# Designing a minibinder against an actinomycete protein kinase

A leucine projects from a loop of the target, offering a greasy knob on a surface rich in acidic and small polar residues. The target is a protein kinase from Actinomycetes, or possibly one domain of it.

Target sequence: MKTVIGARIGMSLLVTVMGLATFAPHAAANPYSGADDAHVQFFRSPTGNIQCEINFGRAGAESLPDGVYCMSQQPLQSVQIRADGSLTDVCTGPTCGSDGPTDQGVLAYGQSATLGPFTCLSEESGMTCTANGRGFEISTAGIFAV

Starting binder: SSLEEELARELRRVGFSEEDVREYLRLVREFAELLIEARDDEKEREFIRRNSKLLLKQKVREVLGGEPIDPEDMERILEIAFEIIDARVAAAA

Predicted structure:
């Protein structure tokens, strides 16, 4: 089922002078991201159960590595991948998770978020994040390598 | 500092080796330096704090080899770590 955002020639589009069912090509507001930083994207699943953060390309911060981090509340779990797609931190239980921004955008079902080598796809079945052909799916069923 | 000694004791109590304690303290100090360098950039400071907390939690789990840790122990380790960070940031202001 399509939303107003992706449905047609665009929208608010999107619209008129540019014309379309799609979005502006650059740093326009991103409905699935709470930040307009070129090195980070935040988003949550439509139910809010899953939250993710993509980090890529910050210079001079070797202690803050590139990656995708996702967590869910039900079940309480978290997972991270690095740029090569390897899992670095699979966690279940009460020490998992972290504080996220309180005002994250939603990554609607069927939409994806991409930053550098990372792509996350939101589906009713869960959130799948990959880099270099490898990654994870996180859902109410748990965390599985892909 | 006495906060670093307190953190070291808590880390050893949960099973860190002396080498792992030294590396953990190094990371804590490095994150403080990153926050000091981001002085007038509120978005950058927010990013650094959030990711430092995540990475310091991950380091504890990594050192413990995936063995569970009492949530109260994790909370206390992070509390002391950020007391150190905040004190260093304040001293540089």
């Amino acid at each position: 089922m399509k939303t107003v955002i992706g449905a047609r020639i665009g929208m608010s589009l999107l619209v008129t002078v540019m014309g379309l069912a799609t979005f502006a090509p650059h740093a326009a507001a991103n409905p699935y991201s709470g930040a307009d930083d070129a090195h980070v994207q935040f988003f949550r699943s439509p139910t809010g159960n899953i939250q993710c953060e993509i980090n890529f390309g910050r210079a001079g911060a070797e202690s803050l590595p590139d990656g995708v981090y996702c967590m869910s509340q039900q079940p309480l779990q978290s997972v991270q991948i690095r740029a090569d797609g390897s899992l670095t931190d699979v966690c279940t239980g009460p020490t998992c998770g972290s504080d996220g921004p309180t005002d994250q955008g939603v990554l609607a079902y069927g939409q994806s978020a991409t930053l550098g080598p990372f792509t996350c796809l939101s589906e009713e079945s869960g959130m799948t994040c990959t880099a270099n052909g490898r990654g994870f799916e996180i859902s109410t069923a748990g965390i599985f390598a892909v | 500092s006495s906060l670093e000694e307190e953190l070291a004791r808590e880390l050893r109590r949960v099973g860190f080796s002396e080498e792992d304690v030294r590396e953990y303290l190094r990371l804590v100090r490095e994150f403080a330096e990153l926050l000091i360098e981001a002085r007038d950039d509120e978005k950058e400071r927010e990013f650094i704090r959030r990711n430092s907390k995540l990475l310091l939690k991950q380091k504890v789990r990594e050192v413990l080899g995936g063995e569970p840790i009492d949530p109260e122990d994790m909370e206390r380790i992070l509390e002391i770590a950020f007391e150190i960070i905040d004190a260093r940031v304040a001293a540089a202001a």

The structures and binding effects described here are computed, and only experiments could confirm them. Each round changes the helical binder and compares it with the reference, the best design so far.

## Round 1

Binder Leu34 rests on target Leu64, while binder Arg61 pairs with target Asp89 and touches Cys91 and Thr95. What follows from changing leucine 34 to tyrosine and arginine 61 to asparagine?

Prediction: The design is predicted to bind much worse, with no reliable placement on the target. Crowding at 34 or a lost salt bridge could be responsible.

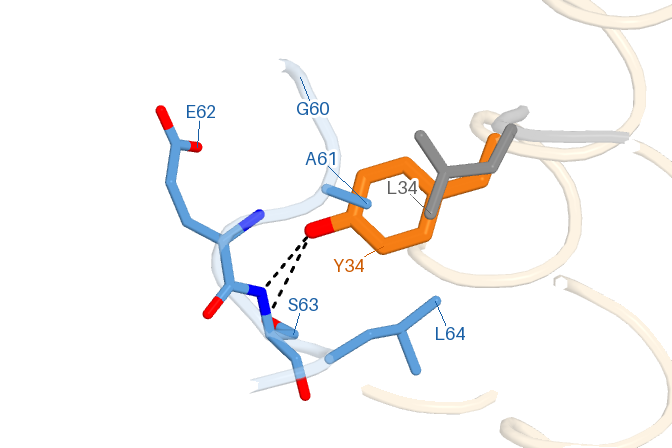
Leucine 34 to tyrosine near target Ser63 and Leu64, with the old side chain gray, the new one orange and the target blue. These views use one predicted model apiece and draw its polar contacts as dashes; the text goes by what most predictions agree on, which may be fewer bonds.

## Round 2

Binder Phe31 lies against target Ser63 and Leu64, and binder Lys57 hydrogen-bonds to the target backbone at Thr95 and Gly97. What if we change phenylalanine 31 to leucine and lysine 57 to proline?

Prediction: Predicted binding is greatly reduced, and no dependable complex emerges. Proline probably disrupts helix 3, though the two effects cannot be separated.

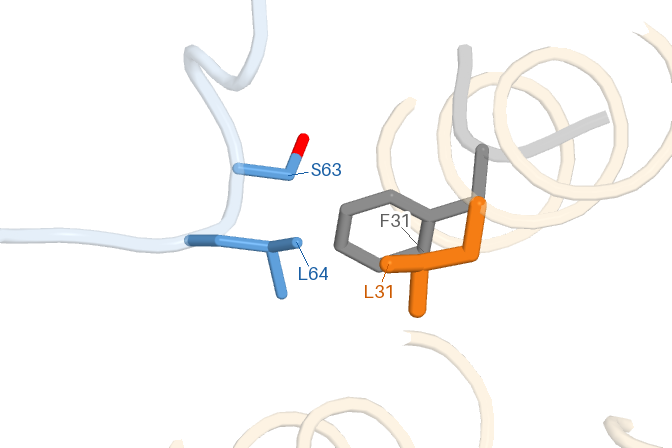
Phenylalanine 31 to leucine beside target Ser63 and Leu64.

## Round 3

Binder Leu55, in helix 3, nestles against target Leu64 and Pro65. How does changing leucine 55 to phenylalanine fare?

Prediction: It is predicted to bind worse. The ring keeps target Pro65 but loses Leu64, suggesting that it fits this loop less well.

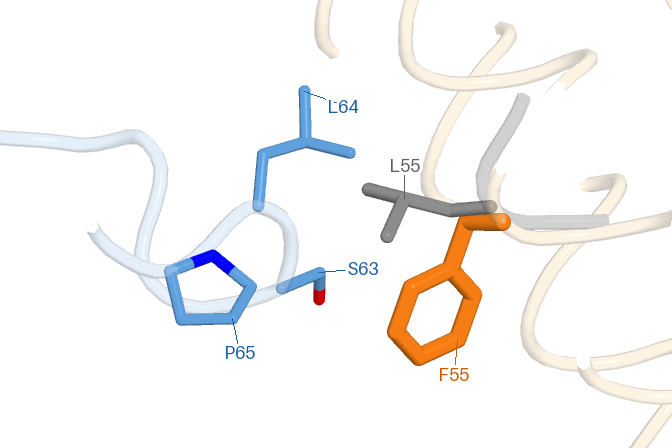
Leucine 55 to phenylalanine beside target Leu64 and Pro65.

## Round 4

Binder Arg50 forms a salt bridge with target Glu53 and lies along Phe42, Gly100 and Pro101. What does changing arginine 50 to tyrosine do?

Prediction: Predicted binding is reduced. Tyrosine adds packing against target Ser98 and Asp99 and a hydrogen bond to Gln51, but these apparently cannot replace the charge pair.

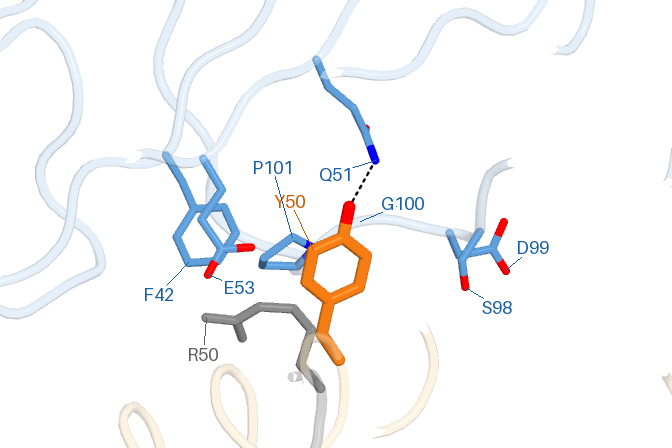
Arginine 50 to tyrosine among target Phe42, Gln51, Glu53 and Pro101.

## Round 5

Binder Ile69, in a loop, grazes target Thr95, which also meets binder Met74 of helix 4. What comes of changing isoleucine 69 to tyrosine and methionine 74 to leucine?

Prediction: Predicted binding is essentially unchanged, so the starting design remains the reference. Both new residues contact target Thr95, a gain perhaps offset by hydrogen bonds lost from binder Gln58 and Arg61.

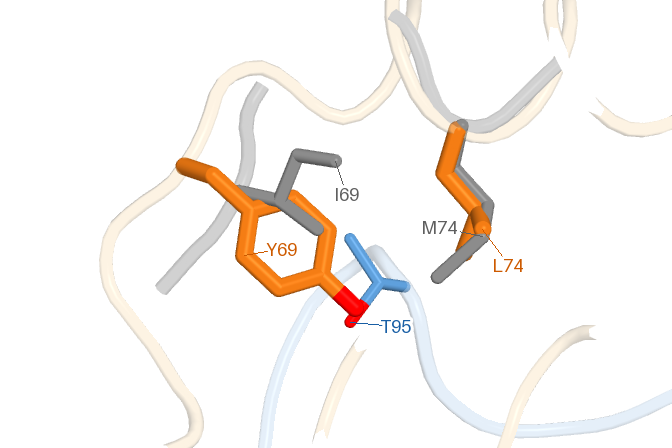
Isoleucine 69 to tyrosine and methionine 74 to leucine around target Thr95.

## Round 6

Binder Gln58 hydrogen-bonds to Gln80 and Asp89 on the target's strands. What happens on changing glutamine 58 to arginine?

Prediction: The variant is predicted to bind worse. It keeps the bond to target Gln80, but loses the one to Asp89 and approaches target Arg82, which probably repels it.

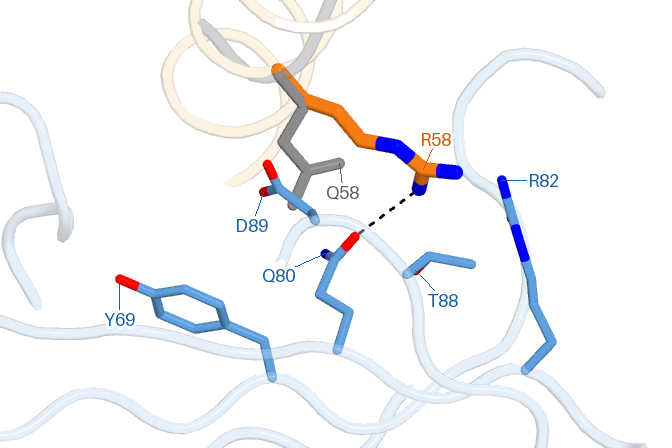
Glutamine 58 to arginine near target Gln80, Arg82 and Asp89.

## Round 7

Binder Leu34 touches target Leu64, and binder Leu54 touches target Tyr69. What about changing leucine 34 to isoleucine and leucine 54 to isoleucine?

Prediction: Predicted binding is improved, and both changes enter the reference. Each keeps its partner, binder Ile54 also reaches target Ser98, and binder Ile48 replaces Phe47 against target Leu64. Snugger packing may explain the gain, but neither change can be credited alone.

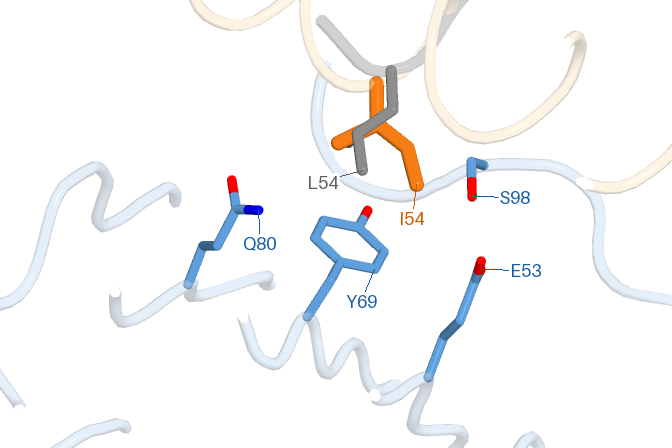
Leucine 54 to isoleucine beside target Tyr69 and Ser98.

## Round 8

In the new reference, binder Lys43 pairs with target Asp103 and touches Tyr32 and Gly34, while binder Arg50 pairs with target Glu53. What if we change lysine 43 to glutamate and arginine 50 to tyrosine?

Prediction: Predicted binding is sharply reduced, leaving the binder's position uncertain. Removing two positive charges and adding a negative one probably suits this acidic surface poorly.

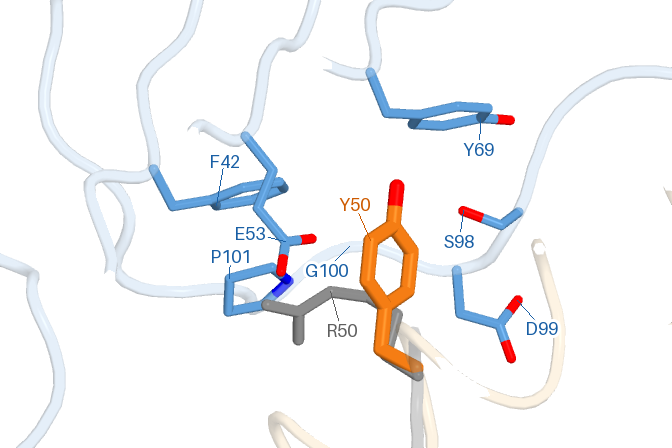
Arginine 50 to tyrosine, overlaid on the reference's pose, near target Glu53 and Pro101.

## Round 9

Binder Leu55 contacts target Leu64, and binder Lys57 bonds to the backbone of target Thr95 and Gly97. What results from changing leucine 55 to valine and lysine 57 to histidine?

Prediction: This design is predicted to bind worse. Valine only brushes target Ser63 and Leu64, and histidine keeps just the Thr95 bond. Both side chains may be too short.

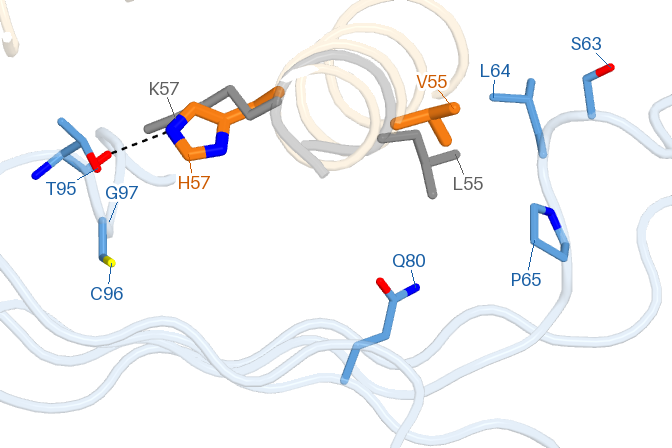
Leucine 55 to valine and lysine 57 to histidine with target Leu64, Thr95 and Gly97.

## Round 10

Binder Ile54 sits against target Tyr69 and Ser98 in the middle of the site. How does changing isoleucine 54 to arginine turn out?

Prediction: The design is predicted to bind better and becomes the reference. Arginine still touches target Tyr69, and adds a salt bridge to Glu53 and a hydrogen bond to the Asp99 backbone. Its long stem likely preserves packing while its tip complements the negative charge.

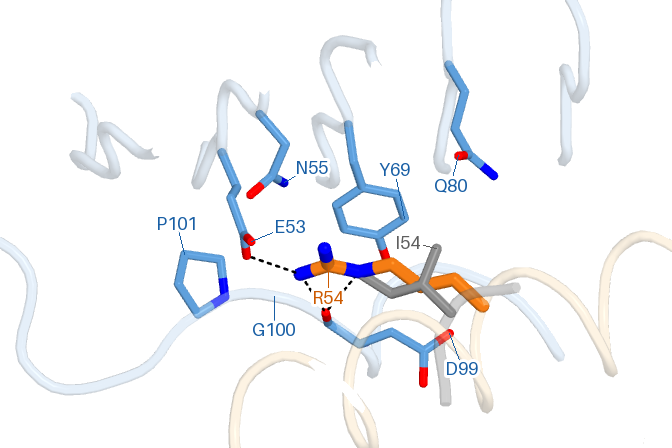
Isoleucine 54 to arginine among target Glu53, Tyr69 and Asp99.

## Round 11

Binder Phe47 lies against target Asn55, Arg58 and Leu64, while binder Ile69 skims target Thr95. What follows from changing phenylalanine 47 to lysine and isoleucine 69 to threonine?

Prediction: Predicted binding is reduced. Lysine contacts target Val40 instead, and threonine finds no lasting partner. Losing the ring against target Arg58 is a plausible cause, though it is not tested alone.

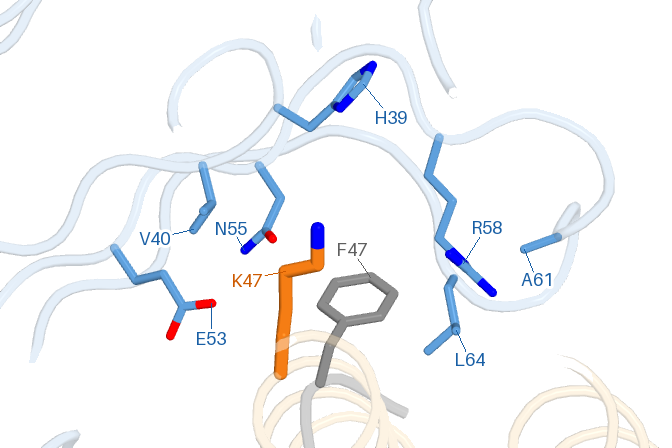
Phenylalanine 47 to lysine near target Val40, Asn55 and Arg58.

## Round 12

Binder Arg54 engages target Glu53, Tyr69 and Asp99. What does changing arginine 54 to threonine do?

Prediction: The variant is predicted to bind much worse. Threonine retains only target Tyr69, supporting the idea that reach and positive charge matter here.

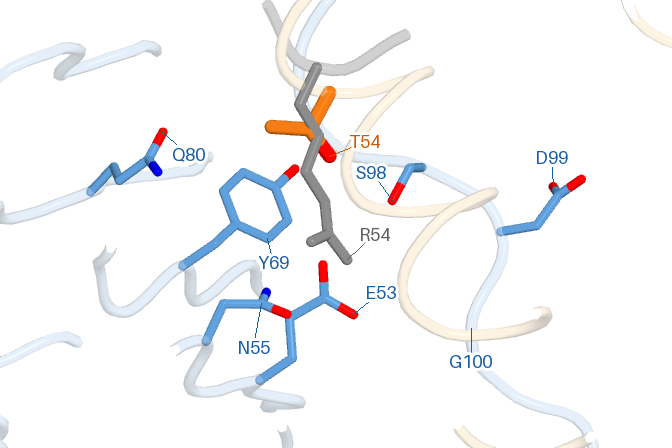
Arginine 54 to threonine near target Glu53, Tyr69 and Asp99.

## Round 13

Binder Leu55 meets target Leu64, while binder Arg61 pairs with target Asp89 and rests on Cys91. What if we change leucine 55 to methionine and arginine 61 to tyrosine?

Prediction: Predicted binding is greatly reduced. Methionine shifts to target Pro65, while tyrosine keeps Cys91 and hydrogen-bonds to Thr95. The lost salt bridge and Leu64 contact could both contribute.

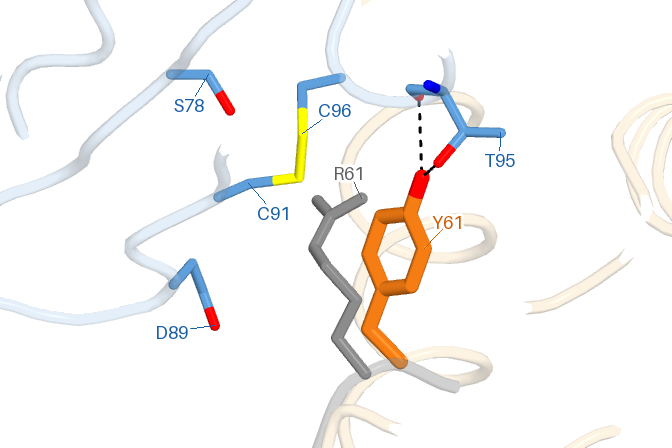
Arginine 61 to tyrosine beside target Asp89, Cys91 and Thr95.

## Round 14

Binder Asn51 hydrogen-bonds to target Glu53, while binder Lys57 now bonds to target Thr95 and Ser98 and pairs with Asp99. What comes of changing asparagine 51 to valine and lysine 57 to phenylalanine?

Prediction: The result is predicted to bind far worse. Valine finds target Leu64, and phenylalanine finds Cys91 and Thr95. Greasy contacts seem a poor exchange for the polar network.

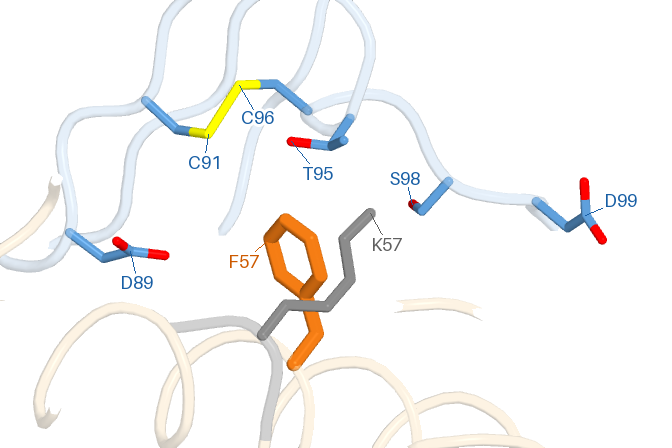
Lysine 57 to phenylalanine near target Cys91, Thr95 and Asp99.

## Round 15

Binder Arg61 contacts target Asp89 and Cys91. What happens when arginine 61 to tyrosine is the only change?

Prediction: Predicted binding is severely reduced, and no trustworthy bound arrangement appears. This change is therefore harmful even without the methionine of round 13, probably because target Asp89 loses its charged partner.

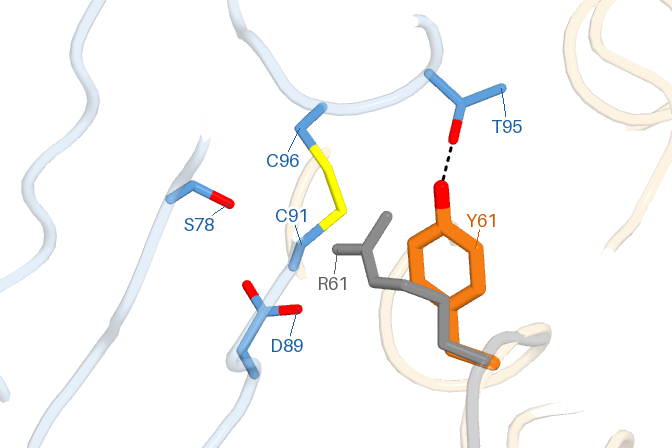
Arginine 61 to tyrosine near target Ser78, Asp89 and Cys91.

## Round 16

Binder Phe31, in helix 2, touches target Leu64, and binder Phe47 touches target Asn55, Arg58 and Leu64. What about changing phenylalanine 31 to tyrosine and phenylalanine 47 to tyrosine?

Prediction: Predicted binding is improved, and both changes are carried forward. Binder Tyr31 lies against target Ser63 and Leu64 and hydrogen-bonds to the Ser63 backbone, while binder Tyr47 keeps only target Arg58. The new bond may help, although neither change is tested separately.

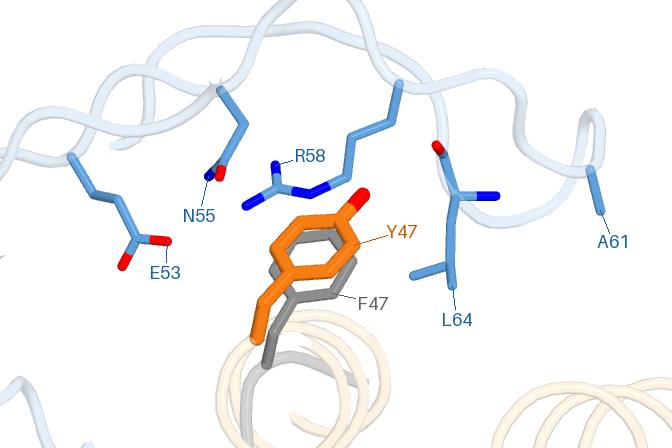
Phenylalanine 47 to tyrosine beside target Asn55, Arg58 and Leu64.

## Round 17

Binder Tyr31 contacts target Ser63 and Leu64, while binder Gln58 now bonds to the backbone of target Thr88 and touches Asp89. What results from changing tyrosine 31 to asparagine and glutamine 58 to asparagine?

Prediction: The design is predicted to bind much worse. Binder Asn31 makes no stable contact, and binder Asn58 hydrogen-bonds to target Asp89, which loses its salt bridge to binder Arg61. The shorter side chains may loosen both regions.

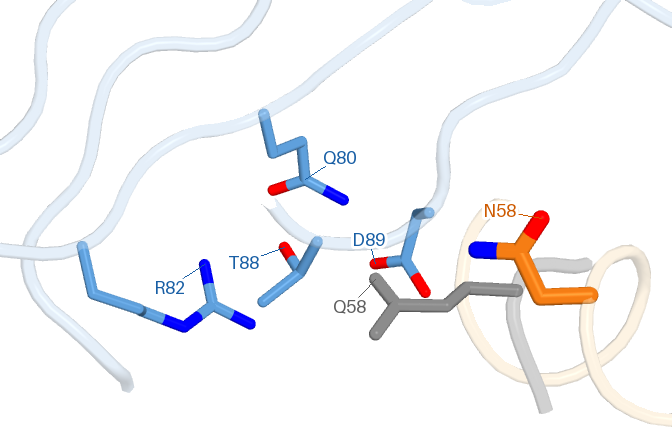
Glutamine 58 to asparagine near target Gln80, Thr88 and Asp89.

## What this target wants

The best design comes from round 16 and is predicted to bind far better than the start. It carries Tyr31, Ile34, Tyr47 and Arg54.

Final binder: SSLEEELARELRRVGFSEEDVREYLRLVREYAEILIEARDDEKEREYIRRNSKRLLKQKVREVLGGEPIDPEDMERILEIAFEIIDARVAAAA

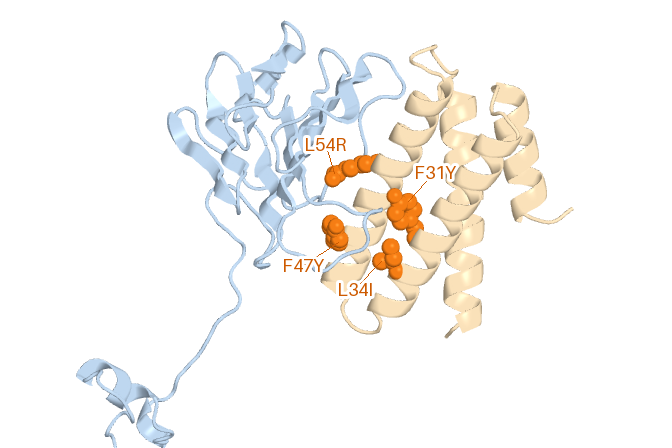
The whole final complex, with the target pale blue, the binder pale orange and side chains that differ from the start as orange spheres.

The predictions favor long, positive side chains along binder helix 3: Arg50 and Arg54 for target Glu53, Arg61 for target Asp89, and Lys57 for the target backbone at Thr95 and Gly97. Between them, neutral binder Asn51 and Gln58 supply hydrogen bonds. Placement of charge matters, since arginine at binder position 58 approaches target Arg82.

Around target Leu64, they favor aliphatic packing from binder Ile34, Ile48 and Leu55. Rings appear to suit binder positions 31 and 47, best as a pair of tyrosines facing target Ser63 and Arg58. Binder positions 69 and 74, near target Thr95, seem more tolerant.

The predictions argue against tyrosine at binder position 50 or 61, threonine at 54 and phenylalanine at 55. Paired changes also warn, less conclusively, against proline in helix 3, replacing binder Lys57, and shortening the residues around target Leu64. On this surface, extra contacts are not expected to repay the loss of a well-placed salt bridge.